# Mutating an antibody against an H-NS family protein

The surface this antibody Fv covers is a patchwork of helices and loops, mixing charged side chains, hydrophobic spots and exposed backbone. It belongs to an H-NS histone family protein from Rhodobacterales, and the sequence used may be a single domain.

Target sequence: MDIDLKQYSRSELLELTKQIDETMENKLKQNMKNALAEMVEVAKKHDVPFADVIEFYERKNRKKPAQVGLTYTNPNDPSQTWTGKGRRPAWVLEMLREGMTYDDMLT

Starting antibody: VH: QVQLVQSGAEVKKPGSSVKVSCKASGYTFDKFAISWVRQAPGQGLEWIGGIITKYGITNYNAKFQGRVTITVDKSTTTAYMELSSLRSEDTAVYFCARQLPRRSGRHMTVWGQGTTVTVSS VL: DIQMTQSPSSLSASVGDRVTITCKASQSIFNYLAWYQQKPGKAPKFLIYAASNLGSGVPDRFSGSGSGTDFTLTISSLQPEDFATYFCQQYYDDPLTFGQGTKLEIK

Backbone model:
């Protein structure tokens, strides 16, 4: 597609930028909806309710251990980080008690 | 420190709209979801809807579908709830609350202070 | 919609008493249940998630149990600051729903 931007005024370019941003946001939302619909169909093909697949995934993720070499950041204080190595910092234990998983704390 | 600070009390006439703000601070805003919950005088808690802040994906209680809009402004880490076509039974304290954006984390760990909305003639 | 029914609606107790509040779901919610404490004029305060896991800073005199449809909140030895209204909340499915509340009053 060949667009000559030089033919537009500055105010027209600002309005075009606004319209582009809105369109991109709408496309992301539509992509998420389409992905969800496909995932529901996959669950149906396997004769399982999609909600049960999500519960299965979340249960596995709750049991997933921290991985050495990744960086974990306290969502409640981004200045606090941990490498997954050694004894768990007190803030990590606090976040787990609030119902977070290690994946929730990945940077 | 982690907190949610809401806009001030509002008095509205029937048929008008109200938009309540919820400013989040002290945490990574796009890692969470925000729910809106209301409490009529002397009554229990009623969920209005919520938003996954990273994607702007909303879900509403069917009771409010068509009258409520929940939005976020990521640049100011602020969530908004707008309720239209107000009625006297919409008189309540409106709370925002933080939750994780996944099913197992939809308990509400941090609450705003509440915004009193009074709808009267 | 999943209805949450609490009992009793209110109760009177003395400092030092053991109290139990129950919450029943209209269908299985597995362990996707939270408890909150609310004092007059204040926002709810988070106590328990996943039926039995205490949040950070919640005194260990609070405990929760149950799964499926029947849940309990227990305070093993009431303190003066525990006189409040308590709500259960399911987060298994939308809409998120709360019990009607149990008001705990000083005798």
């Amino acid at each position: 597609m060949d667009i000559d931007l030089k033919q537009y005024s500055r105010s027209e370019l600002l309005e075009l930028t606004k319209q582009i941003d809105e369109t991109m946001e709408n496309k992301l939302k539509q992509n998420m909806k389409n992905a969800l619909a496909e995932m529901v169909e996959v669950a149906k093909k396997h004769d399982v309710p999609f909600a049960d697949v999500i519960e299965f995934y979340e249960r596995k993720n709750r049991k997933k251990p921290a991985q050495v070499g990744l960086t974990y950041t306290n969502p409640n204080d981004p200045s606090q980080t941990w490498t997954g190595k050694g004894r768990r910092p007190a803030w990590v234990l606090e976040m787990l008690r609030e119902g977070m998983t290690y994946d929730d704390m990945l940077t | 420190q982690v907190q949610l600070v809401q806009s001030g009390a509002e008095v509205k006439k029937p048929g008008s709209s109200v938009k309540v703000s919820c400013k989040a601070s002290g945490y990574t805003f796009d890692k969470f979801a925000i729910s809106w919950v209301r409490q009529a005088p002397g009554q229990g808690l009623e969920w209005i809807g919520g938003i996954i802040t990273k994607y702007g994906i909303t879900n509403y209680n069917a009771k409010f579908q068509g009258r409520v809009t929940i939005t976020v402004d990521k640049s100011t880490t602020t969530a908004y709830m707008e309720l239209s076509s107000l009625r006297s039974e919409d008189t309540a304290v409106y709370f925002c609350a933080r939750q994780l954006p996944r099913r197992s984390g939809r308990h509400m760990t941090v609450w705003g202070q509440g915004t009193t909305v009074t709808v009267s003639s | 919609d999943i209805q949450m029914t609490q009992s009793p609606s209110s109760l009177s107790a003395s400092v030092g008493d053991r109290v139990t509040i129950t919450c029943k779901a209209s269908q299985s919610i597995f362990n996707y249940l939270a408890w909150y404490q609310q004092k007059p004029g204040k926002a709810p305060k988070f106590l328990i998630y996943a039926a039995s896991n205490l949040g950070s800073g919640v005194p260990d005199r609070f405990s929760g149990s149950g799964s499926g449809t029947d849940f309990t909140l227990t305070i093993s030895s009431l303190q003066p600051e525990d006189f409040a209204t308590y709500f259960c909340q399911q987060y298994y499915d939308d809409p998120l729903t709360f019990g009607q509340g149990t008001k705990l009053e000083i005798k």

Every structure and outcome here is computed, with nothing measured in a lab. Antibody residues are marked VH or VL, and all others belong to the target. Numbering is sequential along each chain. Each step mutates the current lead, the best design so far.

## Step 1

How does VH L100Y with VH S104H look for binding?

Poor: predicted binding deteriorates. In the starting design, VH L100 rests against target M100, while VH S104 hydrogen-bonds to target E58 through both backbone and side chain. Two bulkier rings may crowd CDR-H3, but the variant cannot be placed reliably enough to tell. The starting design remains the current lead.

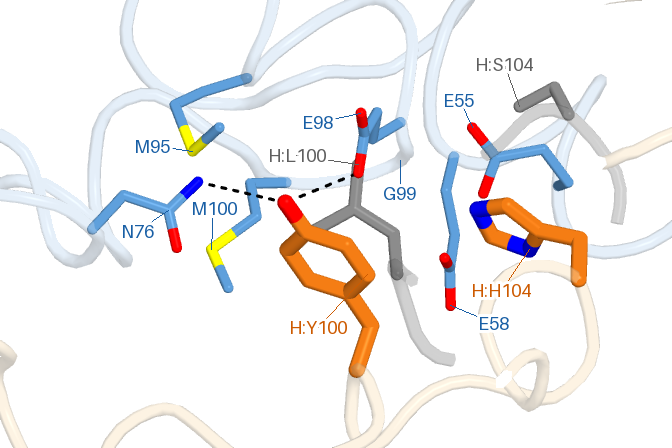
VH L100Y and VH S104H near target E58 and M100, with old side chains gray, new ones orange and target residues blue. Only one of the repeated predictions is pictured each time, with dashes for its possible hydrogen bonds; some don't hold up in repeat predictions, and the text doesn't count them.

## Step 2

How would you characterise the effect of VH Y27R with VH R103V?

Unfavourable: binding is expected to suffer. VH Y27 only grazes target P75 and N76, while VH R103 hydrogen-bonds to the backbone of A51 and, through its own backbone, to E58. Valine cannot form the side-chain bond, but the variant's position is too uncertain to blame either mutation. Both are dropped.

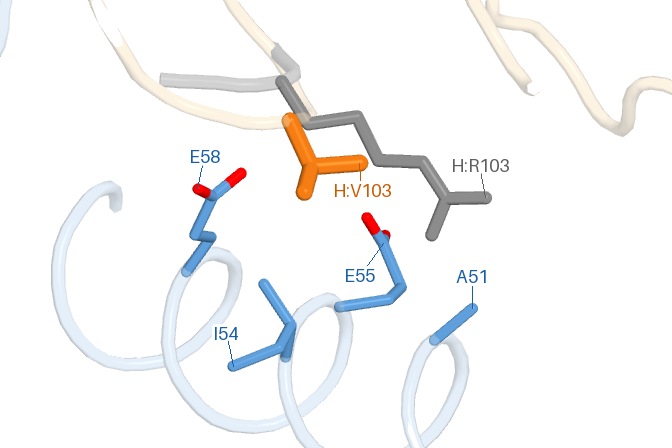
VH R103V beside target A51, I54, E55 and E58.

## Step 3

Does VH R103H with VL S56N weaken or strengthen binding?

It strengthens predicted binding. VH H103 gives up the bond to target A51 and lies against I54, keeping its backbone bond to E58. In CDR-L2, VL N56 hydrogen-bonds to the backbone of target E94, which serine scarcely reaches. VL Y49 and VL Y92 also gain contacts. Either mutation could be responsible, and both enter the current lead.

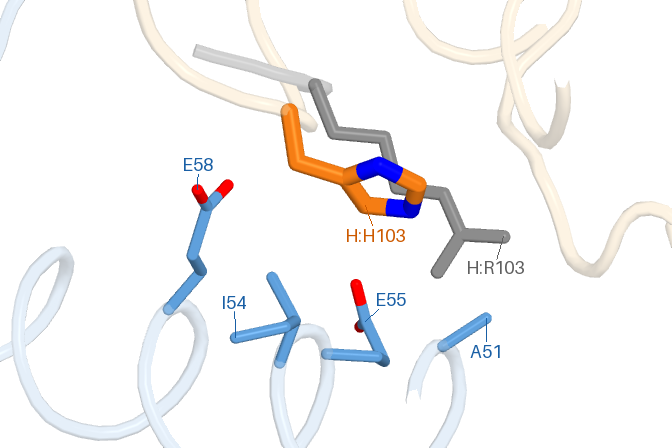
VH R103H beside target A51, I54, E55 and E58.

## Step 4

Should you worry that VL N31D might wreck binding?

No, it is predicted to enhance it. VL N31, in CDR-L1, has no stable partner, whereas aspartate forms a salt bridge with target R62. Adding a negative charge of nearly the same shape beside this arginine apparently outweighs three backbone hydrogen bonds lost elsewhere. The mutation is carried forward.

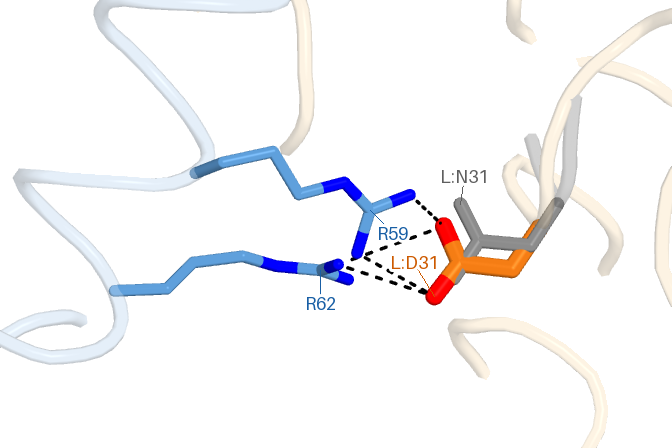
VL N31D near target R59 and R62.

## Step 5

What is the outlook for VH I57Y with VL D31E?

Poor, as modelled binding declines. VH I57 nestles against target K29 and M32, but tyrosine finds no lasting contact. The longer VL E31 pairs with target R59 as well as R62, yet also approaches the negative E55. Lost packing, repulsion or both could explain the decline. Neither mutation is kept.

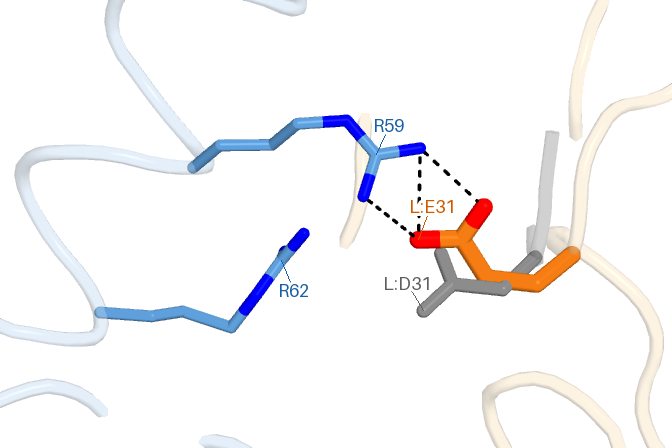
VL D31E near target R59 and R62.

## Step 6

What effect does VH R98H with VL N56E have on binding?

A very unfavourable one: predicted binding falls sharply. VH R98 hydrogen-bonds to target N76 and forms a salt bridge with E98, while VL N56 bonds to E94 and R97. Histidine is shorter than arginine and mostly neutral, and glutamate adds negative charge near two acids. These are only possible causes, since no dependable pose emerges. The current lead stands.

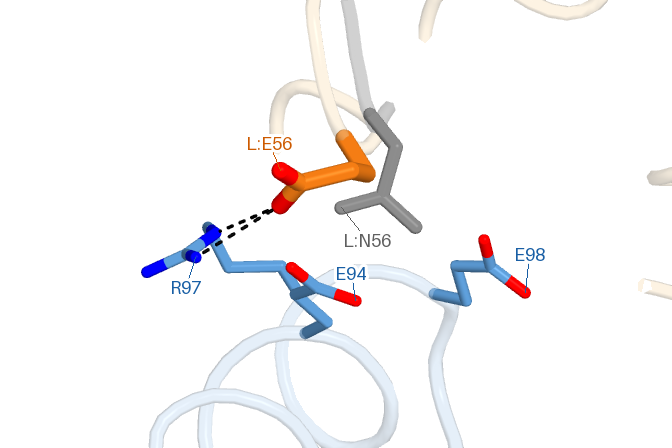
VL N56E beside target E94, R97 and E98.

## Step 7

Is binding weaker or stronger with VH L100Y alone?

Weaker, by prediction. Leucine fits against target G99 and M100, but tyrosine keeps only M100. The VH R102 salt bridge to target E58 also disappears, along with hydrogen bonds from VH K31 and VH T109. The larger ring probably shifts the surrounding interface, and leucine stays.

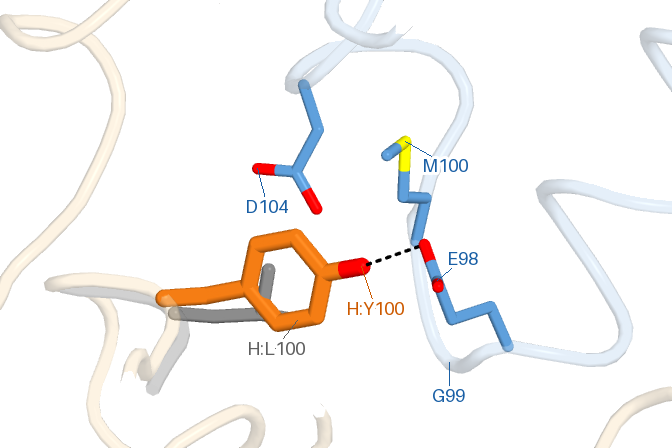
VH L100Y among target E98, G99, M100 and D104.

## Step 8

Is VH R102K with VH S104K cause for concern?

Yes, binding is predicted to worsen greatly. VH R102 forms salt bridges with target E58 and D104 and bonds to the backbone of G99. Lysine, lacking arginine's broad guanidinium group, holds only D104. VH K104 meanwhile loses serine's hydrogen bond to target E58. Positive charge alone seems insufficient here, and the pair is discarded.

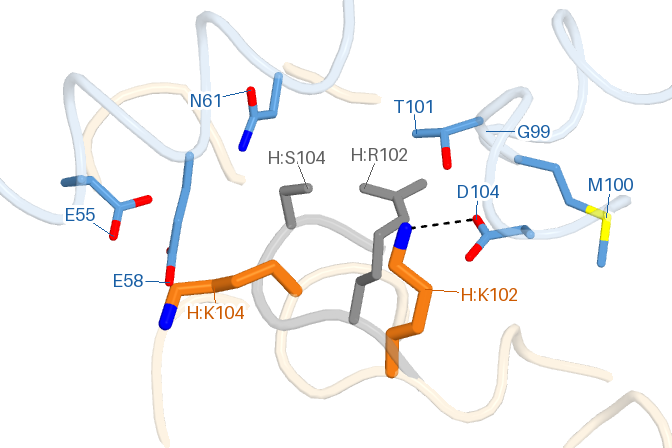
VH R102K and VH S104K near target E55, E58, G99 and D104.

## Step 9

How does VH T109R look for binding?

Poor: computed binding deteriorates. Threonine touches and hydrogen-bonds to target E98. Arginine forms a salt bridge with that glutamate, but VH R98 loses its own, and VH T28 and VH K31 each lose a hydrogen bond. The two arginines may be competing for one partner. Threonine is retained.

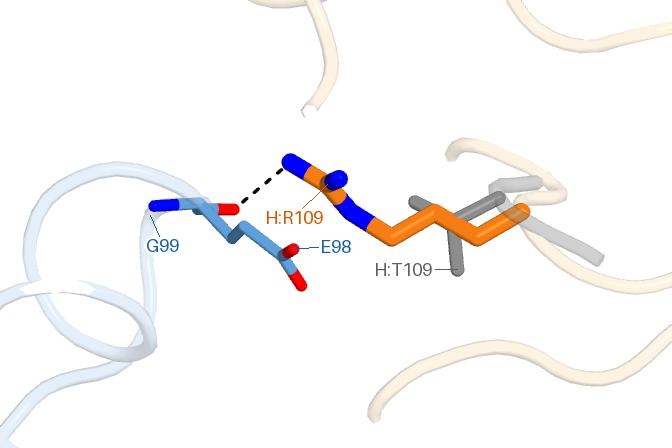
VH T109R beside target E98 and G99.

## Step 10

How would you describe the effect of VH R98H with VH T109N?

Strongly unfavourable: expected binding suffers badly. Both original residues engage target E98, and VH R98 also holds N76. The variant has no trustworthy placement, so its contacts are unknown. Sharing VH R98H with step 6 casts suspicion on that mutation without isolating it. Neither change is adopted.

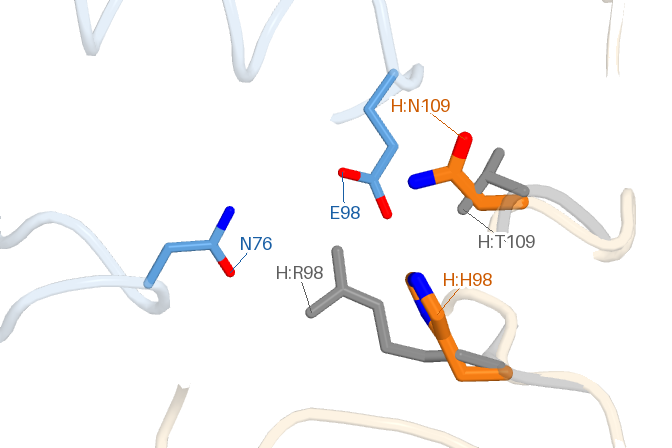
VH R98H and VH T109N, laid onto the earlier design's pose, near target N76 and E98.

## Step 11

Does VH Y27W weaken or strengthen binding?

Neither; predicted binding is about steady. Tyrosine and tryptophan both lean on target N76, suggesting that this CDR-H1 position accepts a larger ring but gains little from it. The current lead keeps tyrosine.

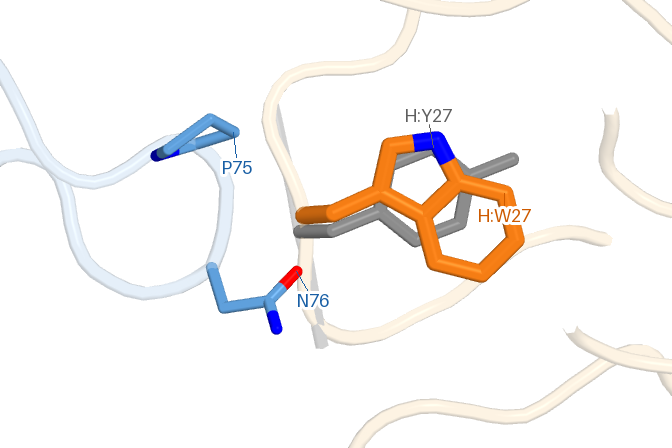
VH Y27W beside target P75 and N76.

## Step 12

Should you be uneasy about VH Y55F with VH I57Q?

Yes, binding is expected to worsen. VH Y55 covers target L28 and M32, whereas phenylalanine reaches only L28. The polar VH Q57 loses isoleucine's contacts with target K29 and M32. As in step 5, CDR-H2 seems to lose useful packing on this helix, though neither step isolates one mutation. Both are set aside.

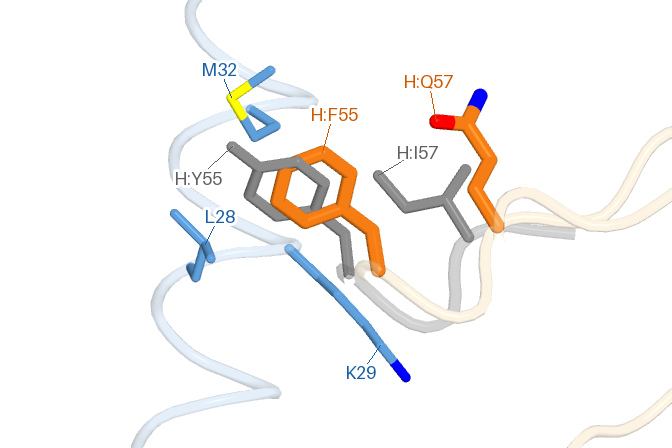
VH Y55F and VH I57Q near target L28, K29 and M32.

## Step 13

What are the prospects for VH T109K with VL Y49L?

Poor, with predicted binding reduced. The framework residue VL Y49 lies across target R97, E98 and G99 and hydrogen-bonds to the backbone of L96. Leucine touches only E98. VH K109 forms a salt bridge with target E98 while VH R98 loses one, echoing step 9. Either change could be costly, and the current lead is unchanged.

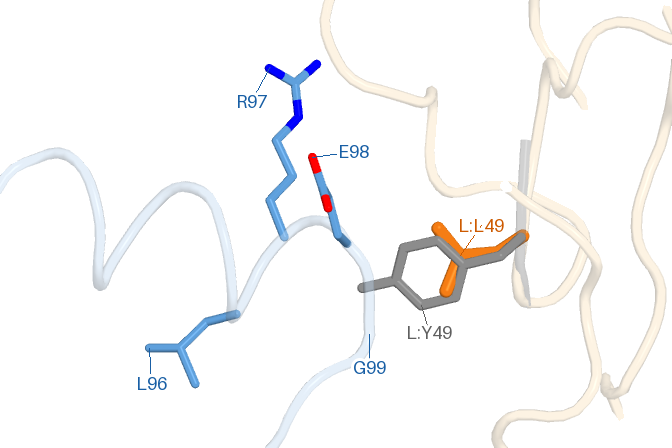
VL Y49L alongside target L96, R97, E98 and G99.

## Step 14

How would you characterise VH F32L with VL G55D?

Very unfavourable: modelled binding drops steeply. VH F32 spans target P75 and M100, but leucine retains only M100. VL D55, like the glycine before it, hardly meets the target, though its charge now lies near E98. VH K31 also loses a hydrogen bond. These modest changes do not fully explain so large a drop. The pair is left behind.

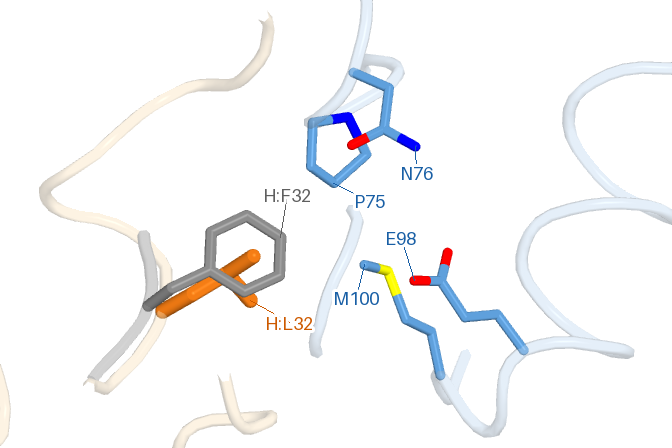
VH F32L among target P75, N76, E98 and M100.

## Step 15

Does VL D31Q loosen or tighten binding?

It loosens it, according to the prediction. Neutral glutamine loses the salt bridge to target R62 and merely brushes E55 and R59. Two CDR-H3 backbone bonds to target E58 return without making up the difference. This supports the inference from step 4 that negative charge matters here, and aspartate stays.

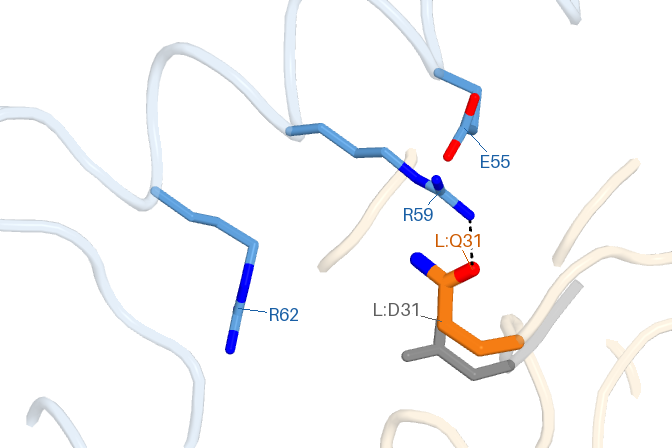
VL D31Q near target E55, R59 and R62.

## Step 16

Is there reason to fear that VH R98Y might spoil binding?

Yes, predicted binding becomes far worse. Tyrosine loses both the hydrogen bond to target N76 and the salt bridge with E98, and only skims M100. VH V2 and VH K31 lose contacts too. This single mutation suggests that the arginine anchors the surrounding interface, and it remains in the current lead.

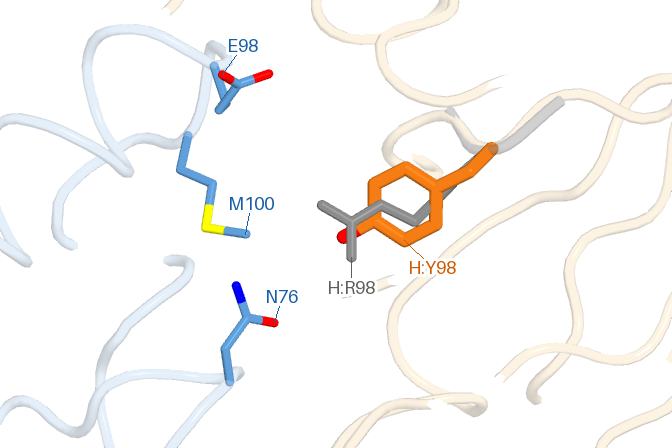
VH R98Y near target N76, E98 and M100.

## Step 17

How does VH G56D with VH S104G look for binding?

Promising: predicted binding improves. VH D56 keeps the backbone hydrogen bond that glycine makes to target K29. VH G104 surrenders serine's bond and packing with target E58, while VL Y32 gains contact with that glutamate. Aspartate may suit the nearby lysine, or glycine may relax CDR-H3, but the contacts do not settle the cause. Both mutations join the current lead.

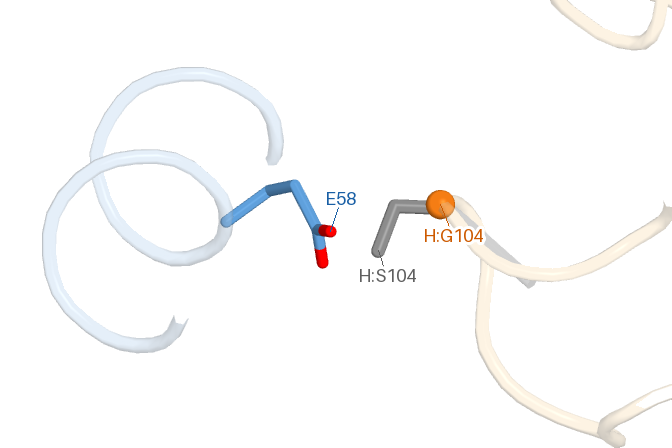
VH S104G beside target E58.

## Step 18

What is the effect of VL Y32D with VL N56Y?

Unfavourable: binding is predicted to suffer. VL Y32 hydrogen-bonds to target E55 and rests on E55 and E58. Aspartate trades those contacts for a salt bridge with R62 and sits close to the like-charged E55. VL Y56 still touches target E94 but loses the bond to its backbone and the contact with R97. Both mutations may contribute, and neither is kept.

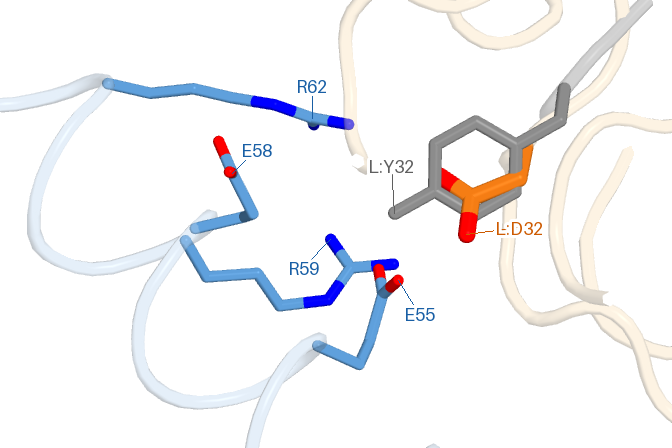
VL Y32D among target E55, E58, R59 and R62.

## The final design

The best design is the one from step 17, carrying VH G56D, VH R103H, VH S104G, VL N31D and VL S56N. Its predicted binding is far better than the starting antibody's, with moderate confidence in the modelled interface.

Final sequence: VH: QVQLVQSGAEVKKPGSSVKVSCKASGYTFDKFAISWVRQAPGQGLEWIGGIITKYDITNYNAKFQGRVTITVDKSTTTAYMELSSLRSEDTAVYFCARQLPRHGGRHMTVWGQGTTVTVSS VL: DIQMTQSPSSLSASVGDRVTITCKASQSIFDYLAWYQQKPGKAPKFLIYAASNLGNGVPDRFSGSGSGTDFTLTISSLQPEDFATYFCQQYYDDPLTFGQGTKLEIK

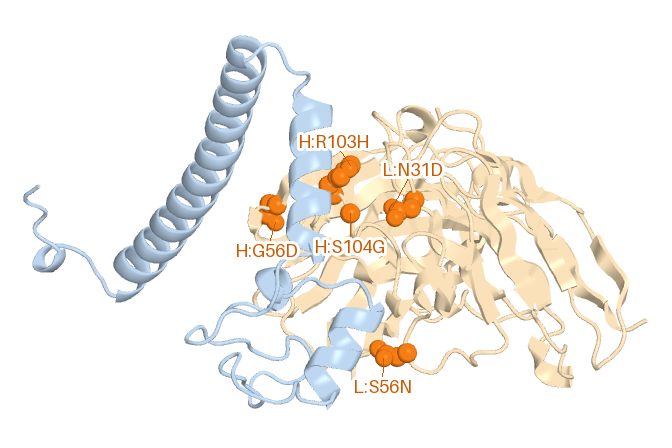
The final complex, with the target pale blue, the antibody pale orange and side chains that differ from the start as orange spheres.

## What this target wants

In CDR-H3, the predictions favour arginines that hold several partners at once. VH R98, linking target N76 and E98, has the clearest support. VH R102, spanning target E58 and D104, also appears important, though it is changed only in a pair. Leucine suits VH 100 better than tyrosine, and threonine suits VH 109 better than arginine. In CDR-L1, VL 31 does best with a short acid facing target R59 and R62.

Paired mutations point more tentatively to aromatic or hydrophobic packing from VH F32, VH Y55, VH I57, VL Y32 and VL Y49, and to a backbone-binding asparagine at VL 56. VH D56, VH H103 and VH G104 belong to favoured combinations, while VH 27 tolerates tyrosine or tryptophan.

The predictions argue against replacing VH R98, adding a rival positive charge beside it, or bringing acids close to target E55. They favour a new salt bridge where it leaves the existing charge pairs and packing intact.